Student: What is the target, and where does the binder sit?

Tutor: It is a DUF6884 domain-containing protein from Pyrobaculum, possibly just one domain. A 64-residue helical minibinder covers a site made of helix, strand and loops. Every structure and binding outcome here is computed, with nothing measured.

Student: The target sequence is: MYSVVTNCTAEKLGVAAPARELYRGPSVRRIAKVVDEARAAGIPAALYIISARYGLVREDEVLEPYDETLSGRSPEEIKSWARAVGLLDAVDKLAERSTVVVVASKPYYTAVEEVVCRRGLYVLAPYRACGRWIKTGNFNKHIALRSLLMSLSDGGSPPSHEESRNLRRRRV

The starting binder is: MTEEERLRELGRREYIAELRAENAQRAERGSSKEERAAFRAELKARVGRKYGLDPDFFDNFLRQ

Here is the predicted structure of the unmutated complex.
């Protein structure tokens, strides 16, 4: 079982909707599409979203829109918020029952960094991260995510930075 | 941690937990925008009284 954890977006529907539909930014939609493709290929994967208001939410959870964001907040503010909404505990529980892969912008990674470090979670990011960090570009995280899920479902080790670059070059 | 900080944390957690539980139930039954607004107003008042918090506290936790 793979739990893909990504961040919310500022652009949202104006009405209550499942989290996966509520967040309209292209980053969420691209990651969600990879999770769909993995499930269609028989890989047991689920999407979770770090919401700046609600904490960790499932993709199908109905949420009301809001205007809160972690962007522009200090690391100290973000970590205080994460403790207060129980985000670290929620991600820790995910890691007990699944392989967690974090694909998030820097503020939202900061919110879960403590559990990433402690548990050695996978992180796909263009910035340096704790845990099992796989460096990506800003616009190819979803390609790297697809490759990682395929590799892990085959029982192999995740591709290294070198292997990730080679896999991307061999595609098409 | 001060007692005020503790009460804010407890109130935030309770408010969000109850809101999420209500949203889950309403996903099965549907609800109007007005019904959801009335629930939020009642919840803010009730949780606010319980923890000694102004209902406006629940509108944006990151400004606190």
């Amino acid at each position: 079982m793979y739990s893909v954890v990504t961040n919310c977006t500022a652009e949202k529907l104006g009405v209550a909707a499942p989290a996966r539909e509520l967040y309209r930014g292209p980053s969420v939609r691209r990651i969600a599409k990879v999770v769909d493709e993995a499930r269609a290929a028989g890989i047991p994967a689920a999407l979770y979203i770090i919401s700046a208001r609600y904490g960790l939410v499932r993709e199908d959870e109905v949420l009301e829109p809001y205007d809160e964001t972690l962007s522009g907040r200090s690391p100290e503010e973000i970590k205080s918020w994460a403790r207060a909404v129980g985000l670290l505990d929620a991600v820790d529980k995910l890691a007990e029952r699944s392989t967690v892969v974090v694909v998030a912008s820097k503020p939202y990674y900061t919110a879960v960094e403590e559990v990433v470090c402690r548990r050695g979670l996978y992180v796909l990011a263009p910035y340096r991260a704790c845990g099992r960090w796989i460096k990506t570009g800003n616009f190819n995280k979803h390609i790297a995510l697809r490759s990682l899920l395929m590799s892990l479902s085959d029982g192999g080790s995740p591709p290294s930075h070198e292997e990730s670059r080679n896999l991307r070059r061999r595609r098409v | 941690m001060t007692e005020e900080e503790r009460l804010r944390e407890l109130g935030r957690r309770e408010y969000i937990a109850e809101l999420r539980a209500e949203n889950a139930q309403r996903a099965e039954r549907g609800s109007s925008k007005e019904e959801r607004a009335a629930f939020r107003a009642e919840l803010k008042a009730r949780v606010g009284r319980k923890y000694g918090l102004d209902p406006d506290f629940f509108d944006n936790f990151l400004r606190q």

The first candidate edits the binder with Tyr15→Lys + Leu19→Phe + Arg36→Asn. What happens?

Tutor: Tyr15 and Leu19 graze target Arg53 and Tyr54 respectively, while Arg36 forms a salt bridge with target Glu64. Predicted affinity decreases sharply, and no reliable pose emerges. Losing the charge pair may contribute.

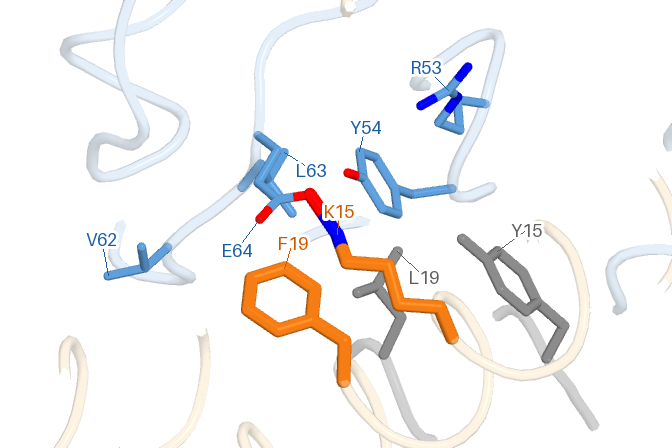
Leu19→Phe and Tyr15→Lys near target Arg53 and Tyr54, with old side chains gray, new ones orange and target residues blue. In every panel, a dashed line is a polar contact in that particular model; the discussion ignores those that don't recur across predictions.

Student: What about Arg36→Leu + Asn60→Phe?

Tutor: Arg36 pairs with target Glu64, and Asn60 rests against target Glu68. Predicted binding is weaker than for the start, with placement uncertain. Both new side chains are hydrophobic, probably poor partners for carboxylates.

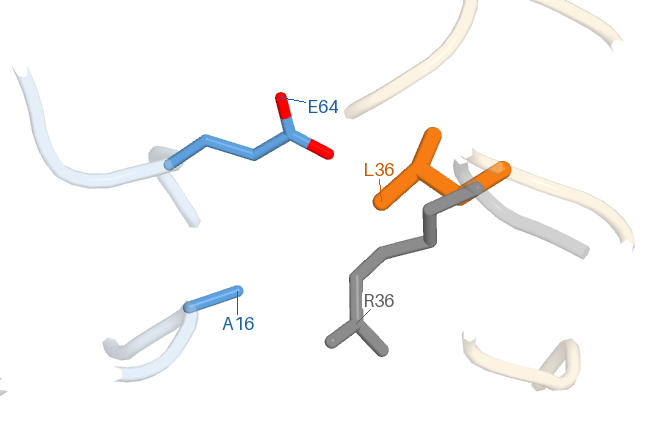
Arg36→Leu near target Ala16 and Glu64.

Student: And Arg20→Lys + Phe58→Trp?

Tutor: Arg20 hydrogen-bonds to the backbone of target Tyr54 and Leu56 and pairs with Glu61. Phe58's backbone bonds to target Arg53. Predicted affinity decreases, and the pose is unresolved. Lysine keeps the charge but may not reproduce arginine's fan of hydrogen bonds.

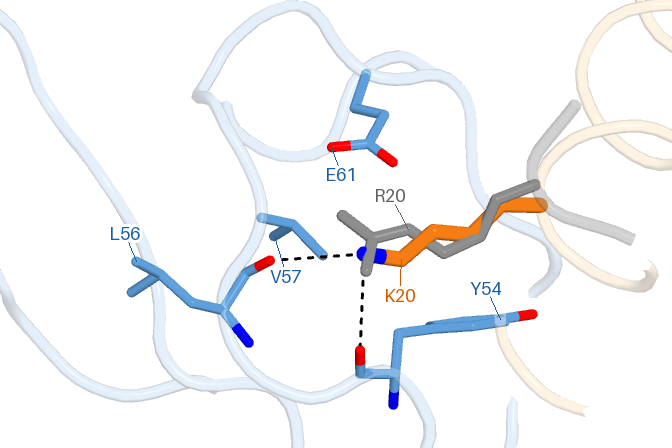
Arg20→Lys near target Tyr54, Leu56 and Glu61.

Student: How does Ile16→Trp + Asn23→Met fare?

Tutor: Ile16 lies against target Tyr54, and Asn23 brushes target Val62, Leu63 and Glu64. Predicted binding is much weaker, without a dependable pose. Tryptophan may be too bulky here.

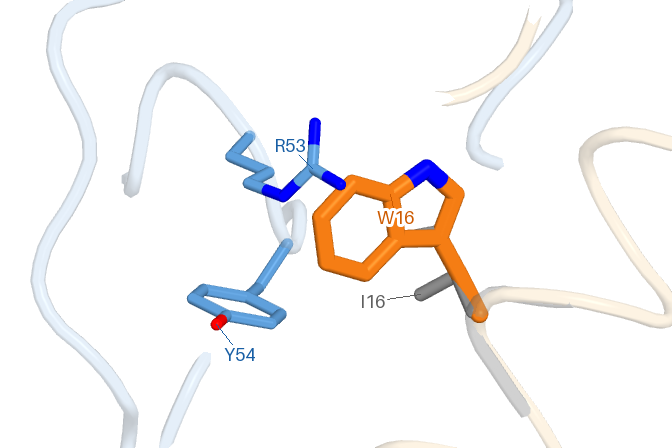
Ile16→Trp overlaid on the earlier pose, near target Arg53 and Tyr54.

Student: What of Ile16→Trp + Phe58→Gln + Leu62→Asn?

Tutor: Ile16 meets target Tyr54, and Phe58 target Arg53. Leu62 nestles against target Glu68, Leu70 and Trp81, its backbone bonding to Arg73. Predicted affinity decreases greatly, and the binder cannot be placed reliably. Crowding at 16 or lost hydrophobic packing at 62 could be responsible.

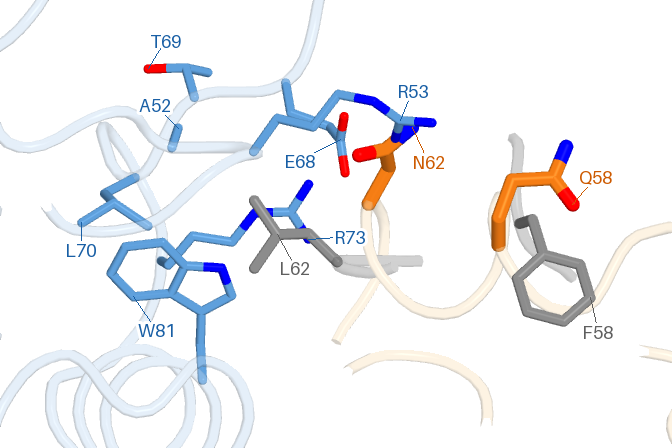
Leu62→Asn and Phe58→Gln overlaid on the earlier pose, near target Arg53, Leu70 and Trp81.

Student: Next is Arg12→Phe + Ile16→Asp + Arg36→Tyr.

Tutor: The old residues contact target Ala84, Tyr54 and Glu64 respectively. Predicted binding is far weaker, with no trustworthy pose. Burying aspartate against an aromatic ring is probably costly, and tyrosine cannot form Arg36's salt bridge.

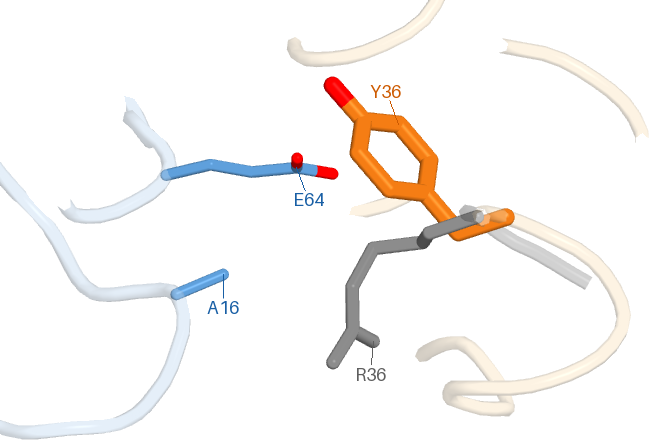
Arg36→Tyr overlaid on the earlier pose, near target Ala16 and Glu64.

Student: And Arg13→Asp + Ser31→Ile + Glu42→Ser?

Tutor: Arg13 hydrogen-bonds to the backbone of target Arg83 and Ala84; the others make no lasting contact. There is a large decrease in predicted affinity, and the pose is uncertain. One plausible cause is that aspartate cannot donate hydrogen bonds to backbone carbonyls.

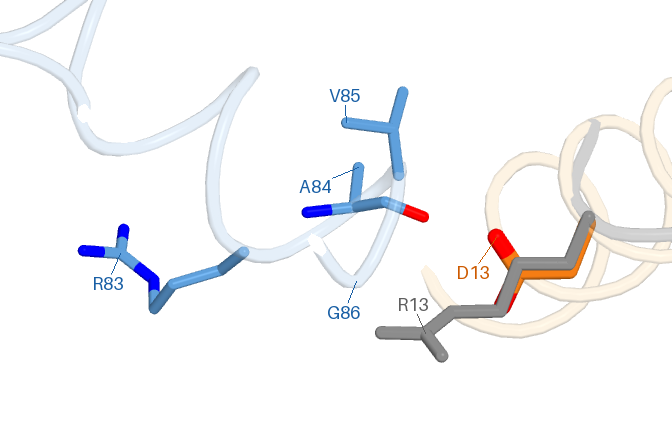
Arg13→Asp overlaid on the earlier pose, near target Arg83 and Ala84.

Student: What does Tyr15→Ser + Arg20→Phe + Asp59→Gln do?

Tutor: Tyr15 and Asp59 skim target Arg53, Asp59 also Glu68, while Arg20 holds target Tyr54, Leu56 and Glu61. Predicted binding is much weaker, with no settled placement. Phenylalanine can make none of Arg20's polar bonds, which likely matters.

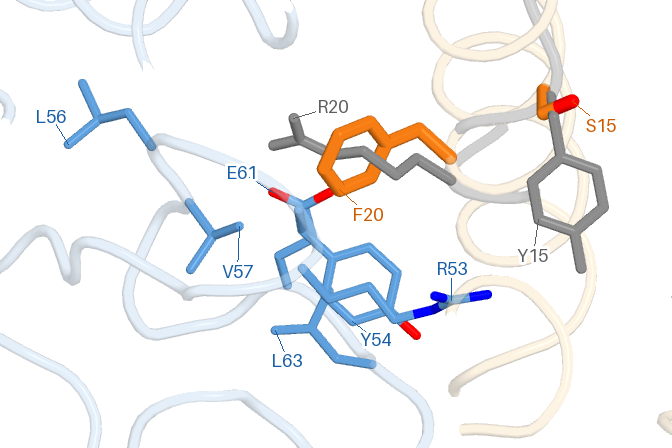
Arg20→Phe and Tyr15→Ser overlaid on the earlier pose, near target Arg53, Tyr54 and Glu61.

Student: How about Arg12→Ile + Ala45→Glu?

Tutor: Arg12 leans on target Ala84, and Ala45 has no stable contact. Predicted affinity increases greatly over the start, making this the best design so far. Ile12 covers target Ala84 and Val85, while Glu45 stays free. Binder Ile16 gains target Val85, and binder Leu19 and Asn23 engage target Tyr54, although the third helix loses contacts with target Arg53 and Glu68. A branched hydrophobic side chain plausibly suits the small nonpolar patch, but neither edit is tested alone.

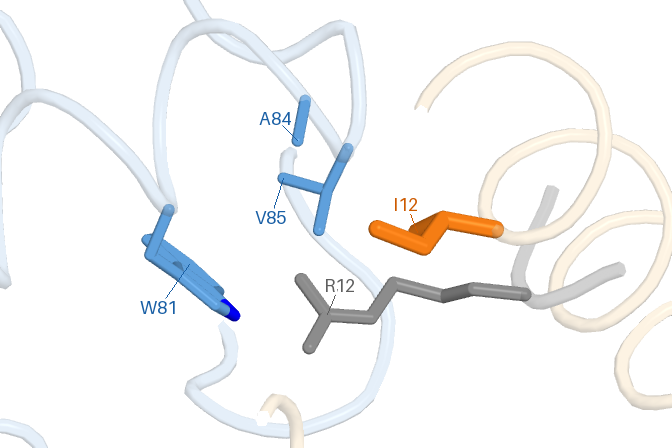
Arg12→Ile near target Trp81, Ala84 and Val85.

Student: Carrying both forward, what about Glu9→Asp + Arg36→Pro + Leu62→Ala?

Tutor: Glu9 touches target Ala84, Arg36 pairs with target Glu64, and Leu62 now only grazes the target. Predicted binding is weaker. Asp9 gains a salt bridge to target Arg83 and Ala62 meets target Glu68 and Arg73, but Pro36 merely rests on Glu64. That lost charge pair, or proline disturbing the helix, may outweigh the gains.

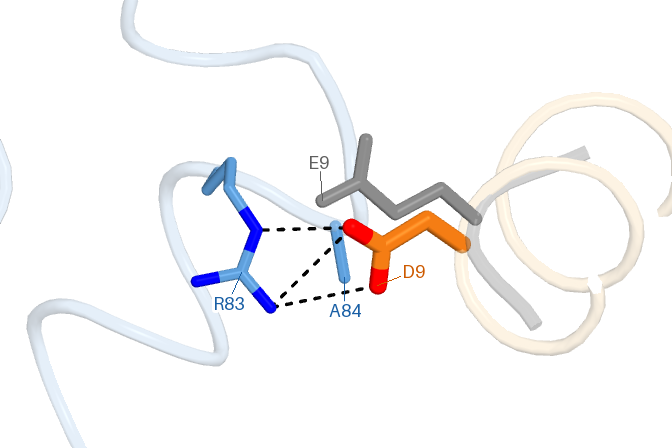
Glu9→Asp near target Arg83 and Ala84.

Student: And Glu9→His + Ser31→Ala + Arg63→Tyr?

Tutor: Glu9 touches target Ala84, Ser31 is free, and Arg63 brushes target Glu68 and Arg73. Predicted affinity decreases. His9 adds packing with target Arg83 and Tyr63 hydrogen-bonds to target Arg73, yet binder Asn23 loses its bond to target Tyr54, and binder Phe61 leaves Ala84. The contacts give no clear explanation.

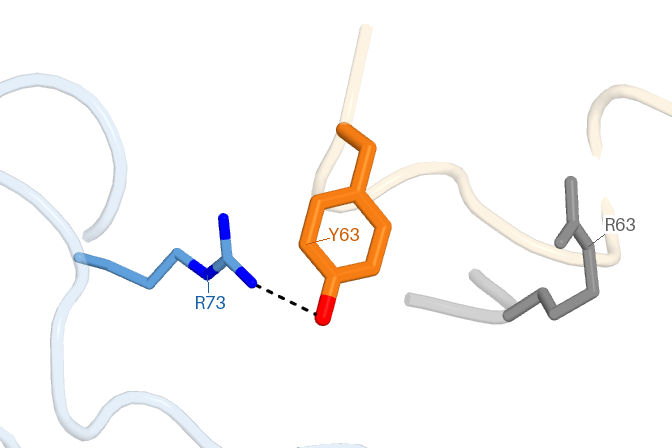
Arg63→Tyr near target Arg73, with the old binder overlaid on the new pose.

Student: What follows from Leu19→Ile + Arg40→Gln?

Tutor: Leu19 sits against target Tyr54; Arg40 pairs with target Glu64, though close to the target's positive Arg53. Predicted binding is far weaker. Ile19 hardly reaches Tyr54, and Gln40 has no lasting contact, suggesting that leucine's shape, arginine's charge or both matter.

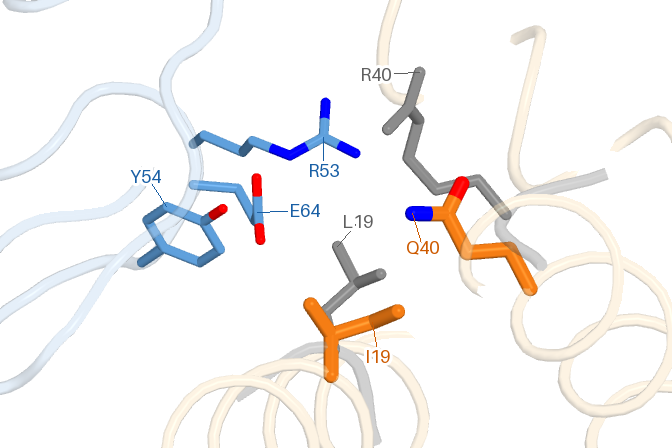
Arg40→Gln and Leu19→Ile near target Arg53, Tyr54 and Glu64.

Student: And from Glu9→Trp + Leu19→Tyr?

Tutor: Glu9 contacts target Ala84, and Leu19 target Tyr54. Predicted affinity decreases steeply, leaving no reliable pose. The larger rings may crowd the first helix's contact face.

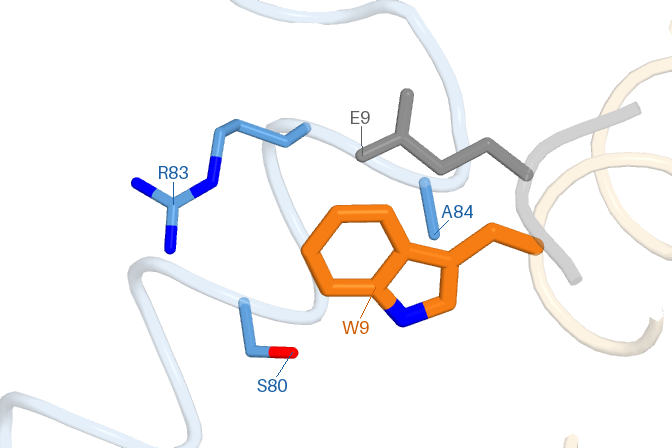
Glu9→Trp near target Ser80, Arg83 and Ala84.

Student: How does Glu4→Ala + Glu22→Asp + Arg26→Ala fare?

Tutor: None of these consistently touches the target. Predicted binding is stronger, so this becomes the best design so far. The new residues make no stable contacts either, and binder Ala24 replaces Ala27 against target Val62. The helix may settle differently, but the contacts do not explain the gain.

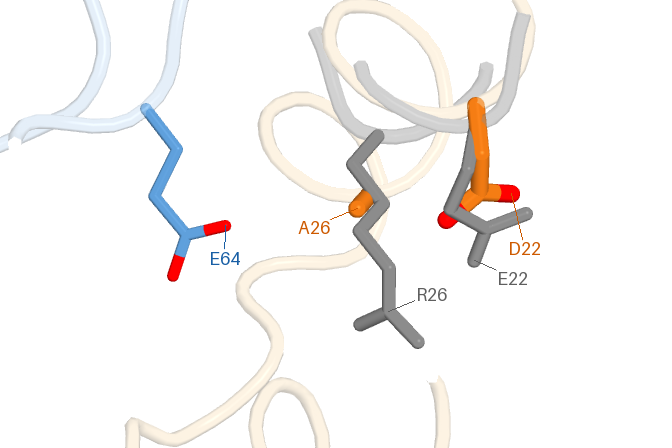
Arg26→Ala and Glu22→Asp, shown with target Glu64.

Student: Keeping those three, what about Arg40→Ile + Phe61→Pro?

Tutor: Arg40 pairs with target Glu64, and Phe61 lies against target Trp81 and Ala84. This candidate's predicted affinity decreases greatly. Neither replacement holds a contact, so the lost salt bridge and aromatic packing are both suspects.

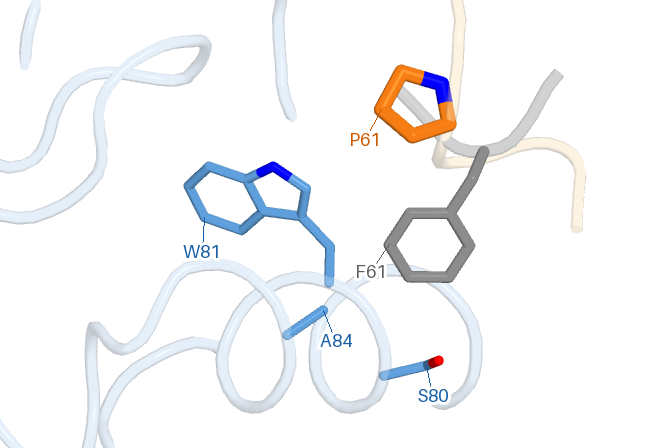
Phe61→Pro near target Ser80, Trp81 and Ala84.

Student: And Arg13→His + Arg63→His?

Tutor: Arg13 bonds to the backbone of target Arg83 and Ala84, touches Val85 and pairs with Asp89. Arg63 lies along target Arg73 and pairs with Glu77. Predicted binding is weaker. His13 retains only the Ala84 bond, and His63 just grazes Arg73. Shorter and mostly neutral, histidine probably lacks the reach and charge for these partners.

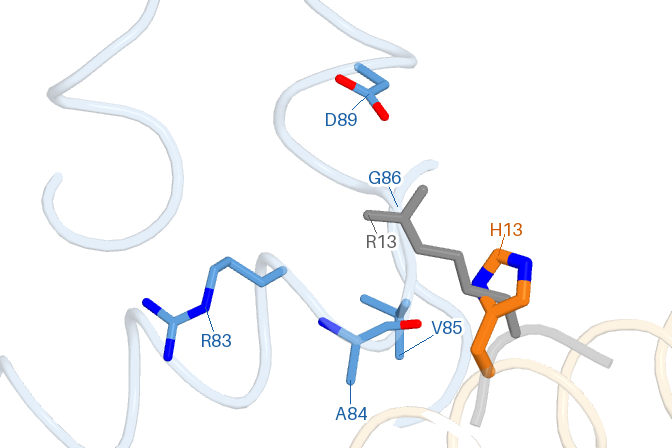
Arg13→His near target Arg83, Ala84 and Asp89.

Student: What about Glu9→Arg + Ile16→Tyr + Asn23→Leu?

Tutor: Glu9 now pairs with target Arg83, Ile16 contacts target Tyr54 and Val85, and Asn23 meets target Leu63. Predicted affinity decreases sharply, with placement unresolved. Charge repulsion at 9 and crowding at 16 are plausible causes.

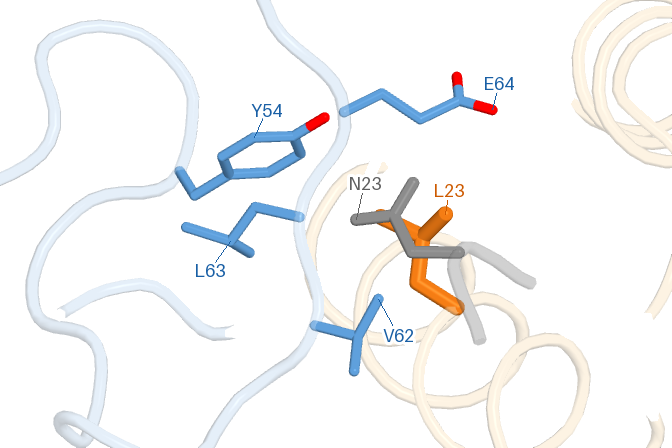
Asn23→Leu near target Tyr54, Val62 and Leu63.

Student: Which design is best overall?

Tutor: The one carrying Glu4→Ala + Arg12→Ile + Glu22→Asp + Arg26→Ala + Ala45→Glu. Its modelled interface is confident, and its predicted binding is far stronger than the start's.

Its sequence is: MTEAERLRELGIREYIAELRADNAQAAERGSSKEERAAFRAELKERVGRKYGLDPDFFDNFLRQ

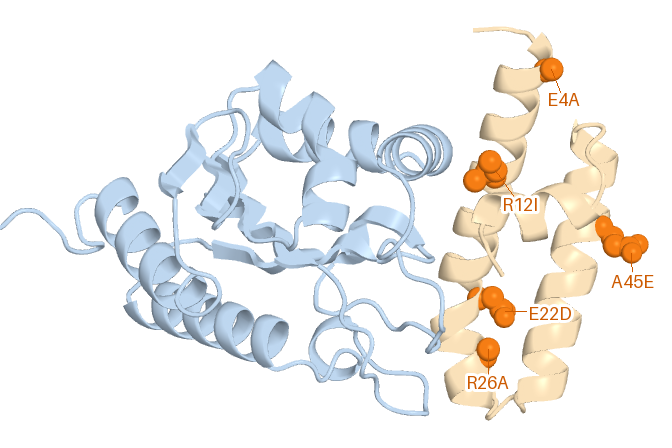
The final complex, with the target pale blue, the binder pale orange and side chains that differ from the start as orange spheres.

Student: So what does this target want from a binder?

Tutor: The predictions favor medium-sized aliphatic side chains at binder positions 12, 16 and 19, covering target Ala84, Val85 and Tyr54, with binder Phe61 against target Trp81. Around these, they favor arginines: binder Arg13 and Arg20 bond to the target's backbone and its Asp89 and Glu61, binder Arg36 and Arg40 pair with target Glu64, and binder Arg63 with target Glu77. Binder Glu9 complements target Arg83.

Because the edits come in groups, individual roles remain inferences. Still, the predictions favor keeping those arginines and avoiding large rings at binder positions 9, 16 and 19, negative charge at 16, and proline in the contacting helices.